The target is a DUF7832 domain-containing protein from Gammaproteobacteria, possibly a single domain of the full protein. The binder is a 63-residue minibinder with two helices.

Target sequence: MKYDDASWHYGTDDFGELPEINGFTHTGTFVAWAMLNGLAGQLHTEEWSEEIDKLRARQLTPAEFFRNNCDGKFTDEDLNDVGNNFAVSFFEESYFGLYAEAADPNDEFENIYEIPSNWETYDKVAAEIDNAFKHWKKENL

Starting binder: SKNRSKSTKKERLKRYEAHFVRNMIKVSKMKSDPEEPLQIVDFWEKHFPDNKRVKEYAKEVKQ

A model of the two together, with the target as the first chain:
């Protein structure tokens, strides 16, 4: 099961002249959060992947991690069982609105792809994912 | 309670949704693998179930 693909977002005139990496930001932020919160699947956790360690140390951005390690493809193979149960109920139903509101609360950007691909964006969005996951765990565990 | 901040947030999210949907329809039409438009439609139907353009395009792709 594929949740999203960065190649669905860039390469058009509507995406514009933004760097291609900006098409990875919204989903890469969720994927990075999952990696850092115990939801990584076996593909990523084998031998405690050096790439997750680099992510934890902020040596690359969430979008760069998603591009480099997932080829921009977010699938059920990226998450463990808890992660997939959460993604089906949250990523697929609520995440777009949560991301847009958390990452650009003051409507500073013309479109969602202009939101900066950096750790400040991650911190804003991750705080809200943490809240959603806490609530979800109460109802599902 | 009168509509001021809520209208602004709703309009912003609708603008982002509209741009997101318009862009992905263009991408979907560029794909040579016919399975990919079906995957893109599945993504939209989950994320934007009430979007009229998504509903119309989904019918086209699923024919």
């Amino acid at each position: 099961m594929k949740y999203d693909d960065a190649s669905w977002h860039y390469g058009t005139d509507d995406f514009g002249e933004l760097p291609e990496i900006n098409g990875f930001t919204h989903t890469g932020t969720f994927v990075a959060w999952a990696m850092l919160n115990g939801l990584a699947g076996q593909l990523h956790t084998e031998e405690w992947s050096e790439e997750i360690d680099k992510l934890r140390a902020r040596q690359l951005t969430p979008a760069e991690f998603f591009r480099n390690n997932c080829d921009g493809k977010f699938t059920d193979e990226d998450l463990n069982d808890v992660g997939n149960n959460f993604a089906v109920s949250f990523f697929e139903e609520s995440y777009f609105g949560l991301y847009a509101e958390a990452a650009d609360p003051n409507d500073e950007f013309e479109n969602i792809y202009e939101i900066p691909s950096n750790w400040e964006t991650y911190d804003k969005v991750a705080a809200e994912i943490d809240n959603a996951f806490k609530h979800w765990k109460k109802e599902n565990l | 309670s009168k509509n001021r901040s809520k209208s602004t947030k709703k309009e912003r999210l609708k603008r982002y949704e509209a741009h997101f949907v318009r862009n992905m329809i263009k991408v979907s039409k560029m794909k040579s693998d016919p399975e990919e438009p079906l995957q893109i439609v599945d993504f939209w139907e989950k994320h934007f179930p009430d979007n009229k353009r998504v509903k119309e395009y989904a019918k086209e792709v699923k024919q």

The site is made mostly of helices and loops. It offers aromatic side chains, including Trp8, His9, Phe96 and Tyr113, alongside many acidic ones, including Asp13, Asp14, Glu92, Glu101, Asp104, Asp107 and Glu110. All structures and binding effects here are computed, not measured. Each step edits the working design, meaning the best one so far, and every edit is to the binder.

Step 1. Is the lysine 31 to phenylalanine variant predicted to be a stronger or weaker binder than the starting design?

Prediction: Weaker. In the loop between the binder's helices, Lys31 hydrogen bonds to target Ser7, which a phenylalanine ring cannot do. The variant cannot be placed reliably on the target, so that explanation is tentative. Lys31 stays.

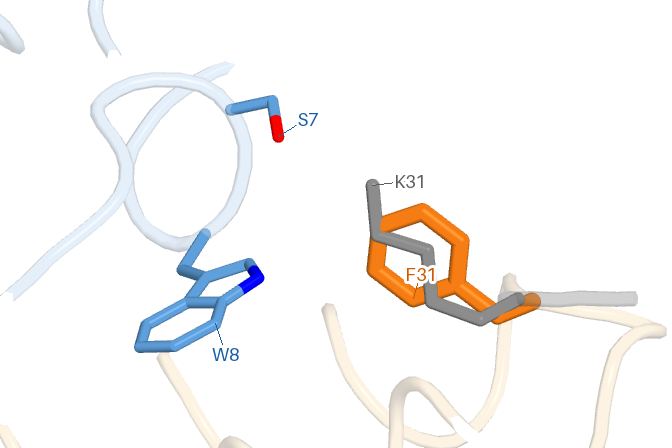
Lysine 31 to phenylalanine near target Ser7 and Trp8, with the old side chain gray, the new one orange and target residues blue. Here and below, any dashes link polar atoms that lie close in one sampled model; only those that persist from model to model count as bonds in the text.

Step 2. Does arginine 22 to asparagine reduce the binder's predicted affinity for the target?

Prediction: No, it leaves it about as is. Arg22, on the first helix, rests against target Asp14 and forms a salt bridge with it. The shorter, neutral asparagine hardly reaches Asp14, while binder His19 gains a hydrogen bond to target Asn111. The bridge seems dispensable, but with no advantage the edit is set aside.

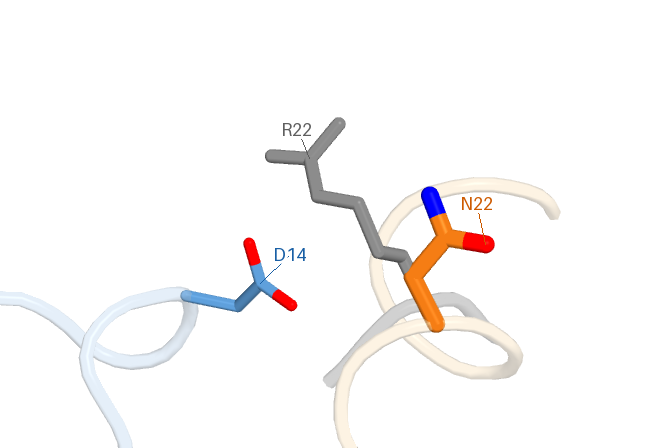
Arginine 22 to asparagine beside target Asp14.

Step 3. Would phenylalanine 20 to methionine be a gain or a loss for modelled binding?

Prediction: A large gain. Phe20, on the first helix, sits among target His9, Phe96, Ile112 and Tyr113. Methionine keeps these contacts except for Phe96, and binder Tyr16 now meets target Glu110. A flexible hydrophobic chain may fit this pocket more comfortably than a rigid ring. Met20 enters the working design.

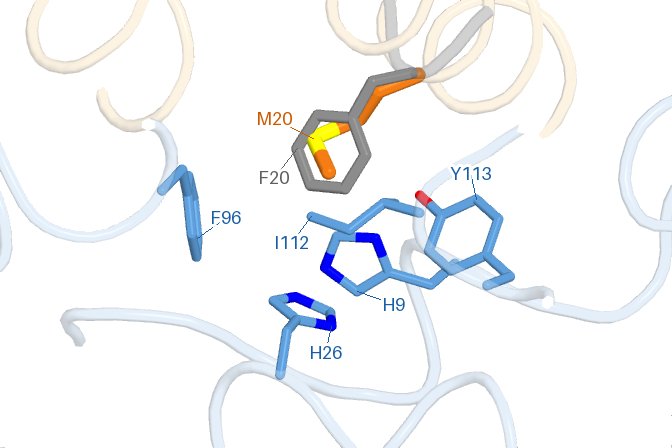
Phenylalanine 20 to methionine among target His9, His26, Phe96, Ile112 and Tyr113.

Step 4. Would arginine 15 to isoleucine be expected to make this binder worse at binding or better?

Prediction: Much worse. From the first helix, Arg15 forms a salt bridge with target Asp107 and hydrogen bonds to the backbone of Phe109 and Glu110. Isoleucine only grazes Glu110, and binder Met20 loses target His9. This acidic loop probably needs a long, charged partner, so Arg15 remains.

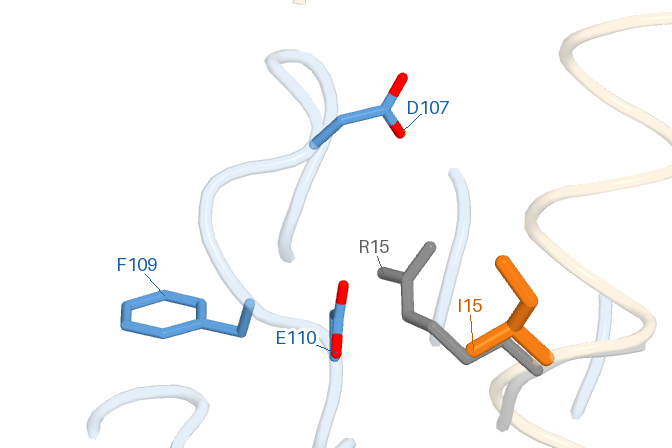
Arginine 15 to isoleucine near target Asp107, Phe109 and Glu110.

Step 5. Rank serine 7 to phenylalanine against the working design: which is predicted to bind more strongly?

Prediction: The working design. Binder Ser7, in the loop before the first helix, hydrogen bonds to target Asp107, whereas phenylalanine merely brushes it. Binder Met20 regains target Phe96, but Arg15 loses its bond to the target's Glu110 backbone. A bulky nonpolar ring may sit poorly at this polar edge, and the edit is dropped.

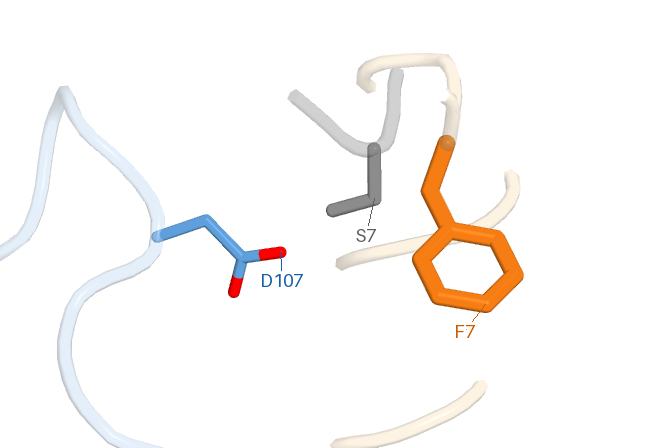
Serine 7 to phenylalanine beside target Asp107.

Step 6. With serine 7 to glutamate, tyrosine 16 to lysine, histidine 19 to phenylalanine and proline 37 to lysine, is the variant predicted to be a stronger or weaker binder?

Prediction: Stronger. On the first helix, Lys16 trades tyrosine's packing and hydrogen bond for salt bridges with target Asp104 and Asp107. Phe19 gives up histidine's bond to the target's Asp14 backbone and lies against Asp14, Asn111 and Tyr113. Glu7 replaces a hydrogen bond with a potentially repulsive approach to target Asp107, and position 37, on the second helix, has no lasting target contact either way.

Elsewhere, binder Arg12 gains a bridge to target Glu101, and binder Glu17 and Met20 meet target Phe96, though Arg12 and Arg15 lose hydrogen bonds to the target backbone. Better charge matching is a plausible cause, but no single edit can take the credit. All four are carried forward.

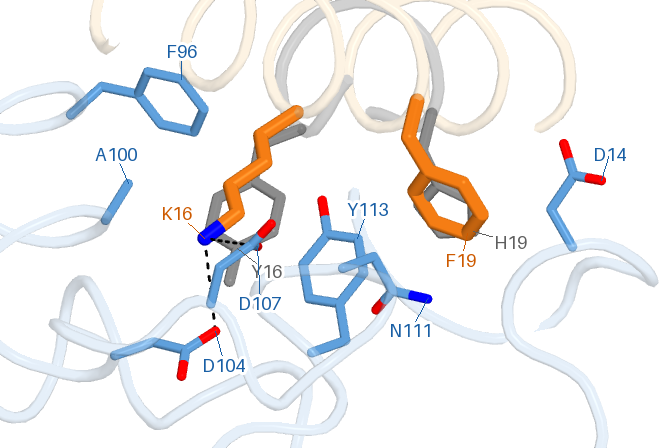
Tyrosine 16 to lysine and histidine 19 to phenylalanine, with target Asp14, Asp104, Asp107, Asn111 and Tyr113.

Step 7. Do lysine 2 to phenylalanine, phenylalanine 19 to histidine, lysine 31 to leucine and phenylalanine 43 to tyrosine together reduce the computed affinity?

Prediction: No, it stays about level. His19 keeps a ring against target Asn111 and Tyr113 and adds hydrogen bonds to Asn111 and the Asp14 backbone. Tyr43, on the second helix, meets target Asp4 and Trp8 as phenylalanine does. The loop positions 2 and 31 have little or no target contact before or after. The ring swaps may be tolerated, although opposing effects could cancel. None is adopted.

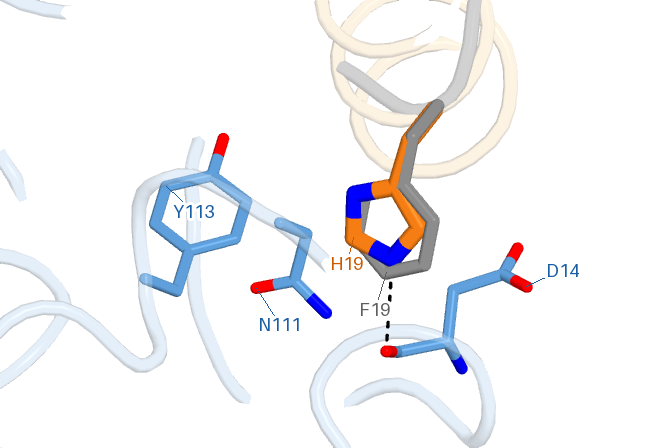
Phenylalanine 19 to histidine beside target Asp14, Asn111 and Tyr113.

Step 8. Would glutamate 17 to arginine be a gain or a loss for predicted binding?

Prediction: A large loss. Both side chains reach from the first helix to target Phe96, and the only contact lost is between binder Leu13 and target Glu101. That hardly explains so large an effect, but it shows that positive charge is not automatically favored against an acidic target. Glu17 stays.

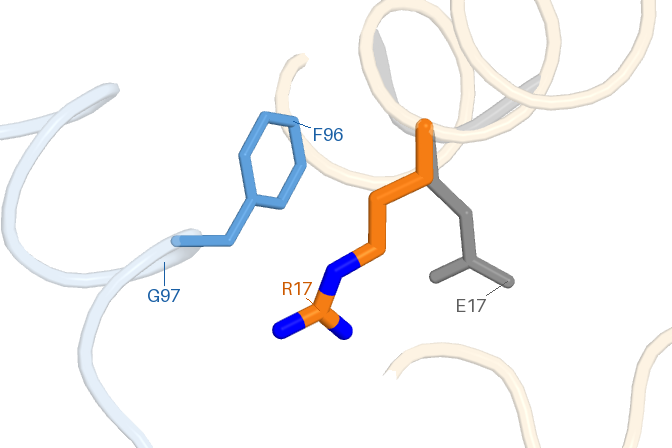
Glutamate 17 to arginine near target Phe96 and Gly97.

Step 9. Would arginine 12 to valine, lysine 26 to arginine, isoleucine 40 to leucine and lysine 46 to tyrosine make modelled binding worse or better?

Prediction: Much worse. In the working design, Arg12 pairs with target Glu101, Lys26 with Asp13 and Asp14, and Lys46 with Glu92, while Ile40 leans on target Trp8. The variant has no trustworthy placement, so its contacts are unknown. Removing positive charge from both helices may contribute, but the blame cannot be assigned. The set is discarded.

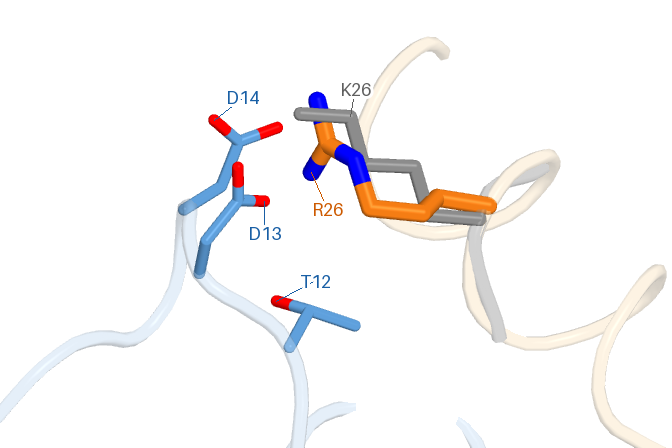
Lysine 26 to arginine near target Thr12, Asp13 and Asp14, with the variant laid onto the earlier design's pose.

Step 10. Which is predicted to bind more strongly, the working design or a variant with phenylalanine 19 to histidine, methionine 20 to leucine, lysine 31 to glutamate and phenylalanine 43 to asparagine?

Prediction: The working design, by a wide margin. His19 bonds to the target's Asp14 backbone but leaves Tyr113, Leu20 misses target His9, and Glu31 finds no regular partner. Asn43 still touches target Trp8 and bonds to the Tyr3 backbone, but loses Asp4. Binder Glu17 and Met24 also part from target Phe96 and His9, respectively. Thinner packing may outweigh the new hydrogen bonds, though the edits cannot be separated. None is kept.

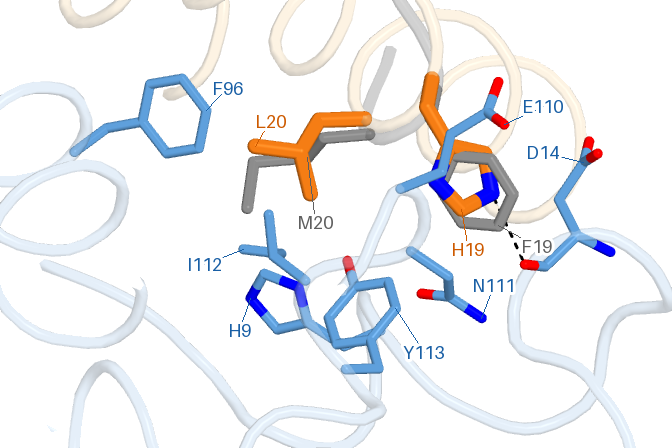
Methionine 20 to leucine and phenylalanine 19 to histidine, with target His9, Asp14, Phe96, Asn111, Ile112 and Tyr113.

Step 11. Is the phenylalanine 19 to glutamine variant expected to be a stronger or weaker binder?

Prediction: Weaker. The ring spans target Asp14, Asn111 and Tyr113, but glutamine covers only Asn111, and binder Glu17 loses target Phe96. This surface seems to prefer a broad, flat side chain, so Phe19 remains.

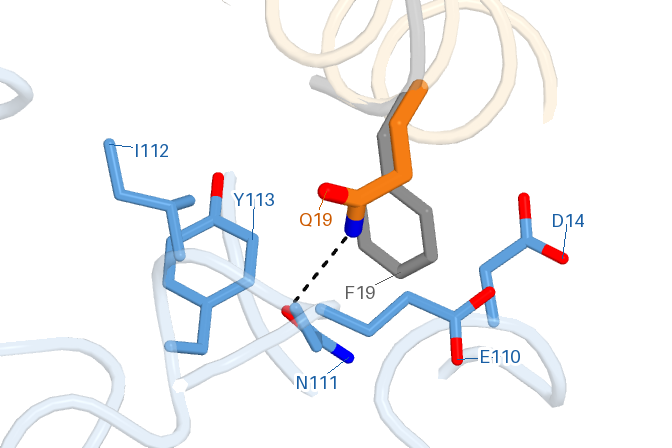
Phenylalanine 19 to glutamine near target Asp14, Asn111 and Tyr113.

Step 12. Do arginine 12 to glutamine, methionine 20 to phenylalanine, arginine 22 to leucine and valine 27 to alanine reduce the predicted affinity?

Prediction: Yes, sharply. Along the first helix, Gln12 and Leu22 give up the salt bridges to target Glu101 and Asp14. Phe20 meets target His26 instead of His9, and Ala27 keeps target Trp8 but loses Thr12. Step 3 makes the return to phenylalanine a suspect, though the other edits may contribute. The working design stands.

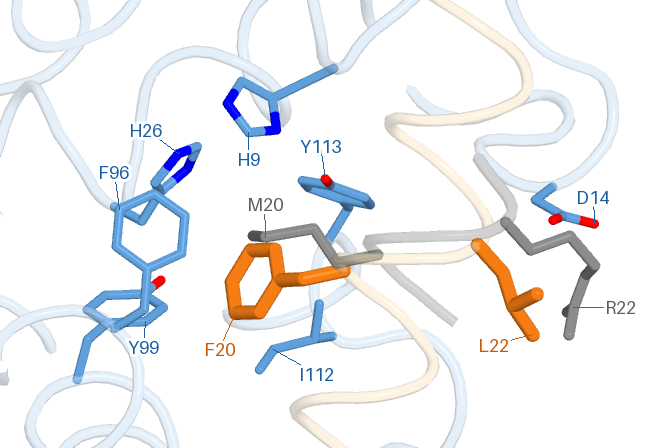
Methionine 20 to phenylalanine and arginine 22 to leucine, with target His9, Asp14, His26, Phe96, Ile112 and Tyr113.

Step 13. Would isoleucine 40 to valine be a gain or a loss for modelled binding?

Prediction: A large loss. Valine, one carbon smaller, still touches target Trp8 from the second helix. Yet binder Met20 loses target His9 and Tyr113, and binder Glu17 loses Phe96. Isoleucine's extra bulk may help seat both helices, so that trimming it disturbs packing farther away. Ile40 stays.

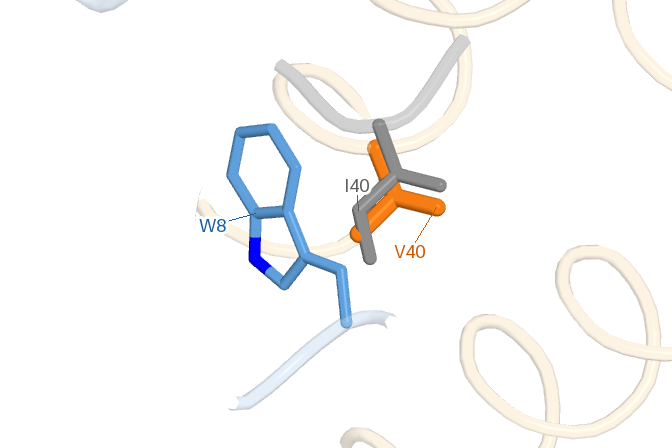
Isoleucine 40 to valine against target Trp8.

Step 14. Would phenylalanine 19 to lysine be expected to make this binder worse at binding or better?

Prediction: Much worse. Lysine forms a salt bridge with target Glu110 but abandons Asp14, Asn111 and Tyr113. Binder Met20 and Glu17 lose the same contacts as in step 13, while Phe43 gains target Tyr3 and Phe96. The new charge pair apparently cannot replace the ring's packing, and the edit is rejected.

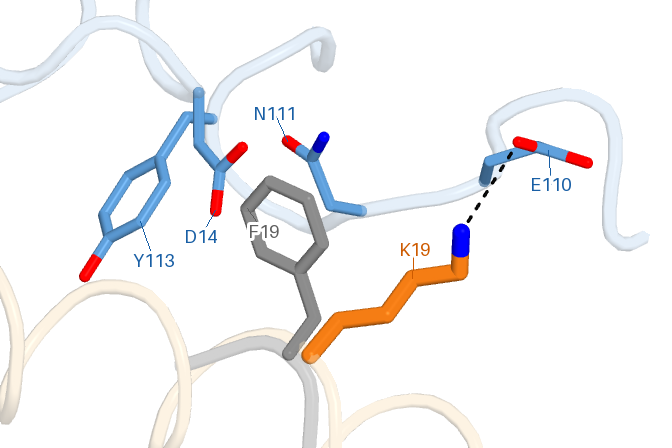
Phenylalanine 19 to lysine near target Asp14, Glu110, Asn111 and Tyr113.

Step 15. Rank glutamate 17 to aspartate against the working design: which is predicted to bind more strongly?

Prediction: The working design, by far. Aspartate keeps the charge but no longer reaches target Phe96. Binder Phe48 also loses that ring as Phe43 and His47 pick it up, and Met20 loses target His9. Taken with step 8, this suggests that both length and charge matter here. Glu17 is retained.

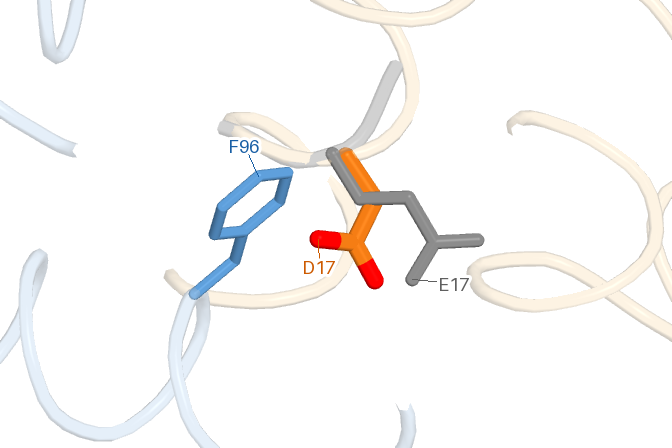
Glutamate 17 to aspartate beside target Phe96.

Step 16. Is the arginine 4 to proline variant predicted to be a stronger or weaker binder?

Prediction: Much weaker. Arg4, in the binder's opening loop, forms a salt bridge with target Glu110, while proline makes no persistent contact. Binder Lys16 gains a bond to the target's Phe109 backbone, but Glu17 loses target Phe96. Both the missing charge and proline's constrained backbone could be responsible. Arg4 stays.

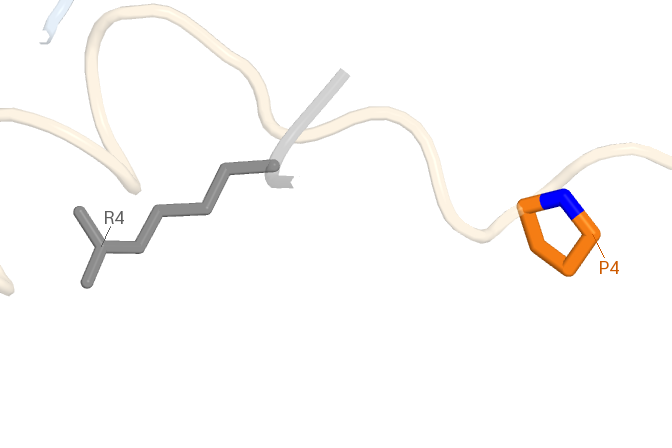
Arginine 4 to proline, with the old binder laid onto the new pose and no target residue close enough to draw.

Step 17. Does arginine 15 to valine reduce the binder's computed affinity?

Prediction: Yes, it reduces it. Valine rests on target Glu110 but cannot form the bridge to Asp107, and binder Arg12 loses its bridge to target Glu101. Binder Lys16 gains contacts with target Asp104 and Phe109, seemingly too little to compensate. As with isoleucine, a branched hydrophobe appears a poor match for this acidic loop, and Arg15 is kept.

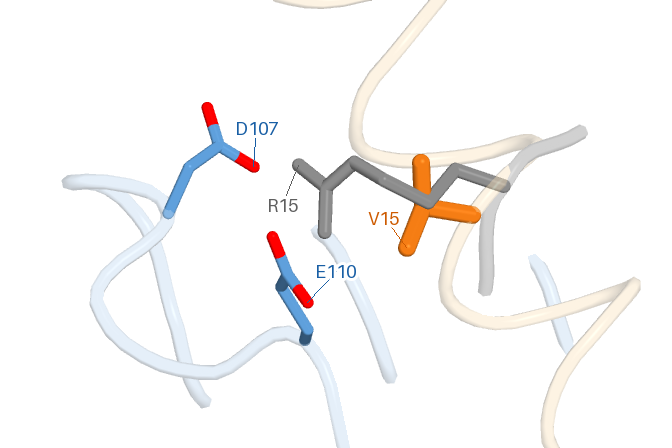
Arginine 15 to valine near target Asp107 and Glu110.

Step 18. Would tryptophan 44 to leucine be a gain or a loss for predicted binding?

Prediction: A gain. Neither side chain, on the second helix, keeps contact with the target. Binder Asn23 gains a hydrogen bond to target Tyr113, perhaps because the smaller residue lets the helices settle differently, but the contacts do not establish the cause. Leu44 joins the working design.

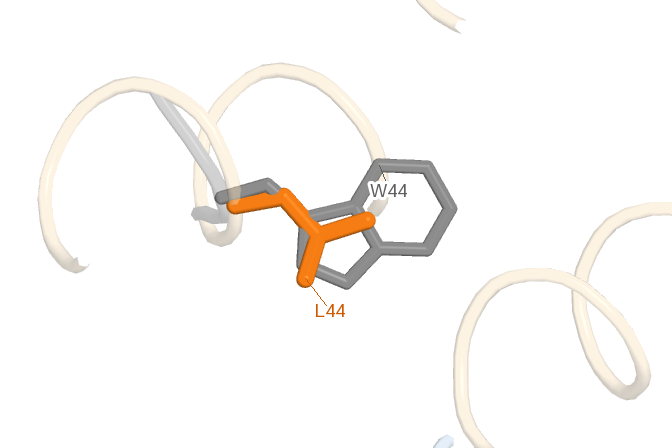
Tryptophan 44 to leucine, with no target residue close enough to draw.

That design is the best overall. It carries Glu7, Lys16, Phe19, Met20, Lys37 and Leu44, has a confidently modelled interface, and is predicted to bind far better than the start.

Final binder: SKNRSKETKKERLKRKEAFMVRNMIKVSKMKSDPEEKLQIVDFLEKHFPDNKRVKEYAKEVKQ

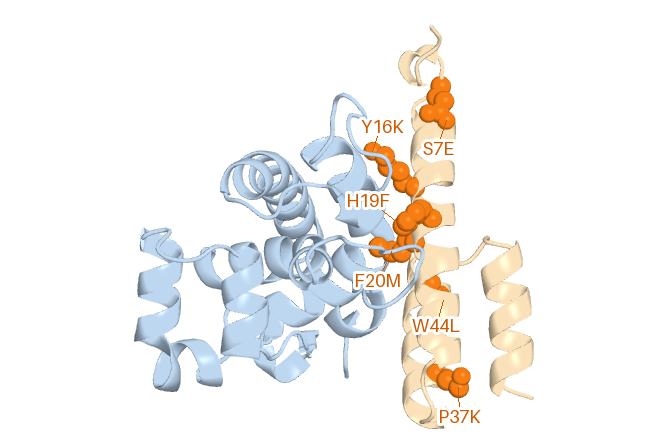
The final complex, with the target pale blue, the binder pale orange and side chains that differ from the start as orange spheres.

For this target, the predictions favor closely fitted packing bordered by well-placed positive charges. At the center, they favor flexible Met20 in the pocket of target His9, His26, Phe96, Ile112 and Tyr113, a flat ring at binder position 19 over target Asn111 and Tyr113, and Glu17 reaching target Phe96. Binder Asn23 supplies hydrogen bonds nearby. Around target Trp8, they favor the full bulk of Ile40, accompanied by binder Met24, Val27 and Phe43. Behind the interface, leucine is preferred to tryptophan at position 44.

At the rim, the clearest predicted needs are Arg15 for target Asp107 and Arg4 for target Glu110. Binder Arg12, Lys16, Lys26 and Lys46 also pair with target acids, though none is tested alone, while the bridge from Arg22 appears optional.

The predictions argue against branched hydrophobes at binder position 15, proline at 4, arginine or aspartate at 17, glutamine or lysine at 19, valine at 40, and phenylalanine at 7, 20 or 31. Above all, they discourage adding a salt bridge at the expense of the central packing.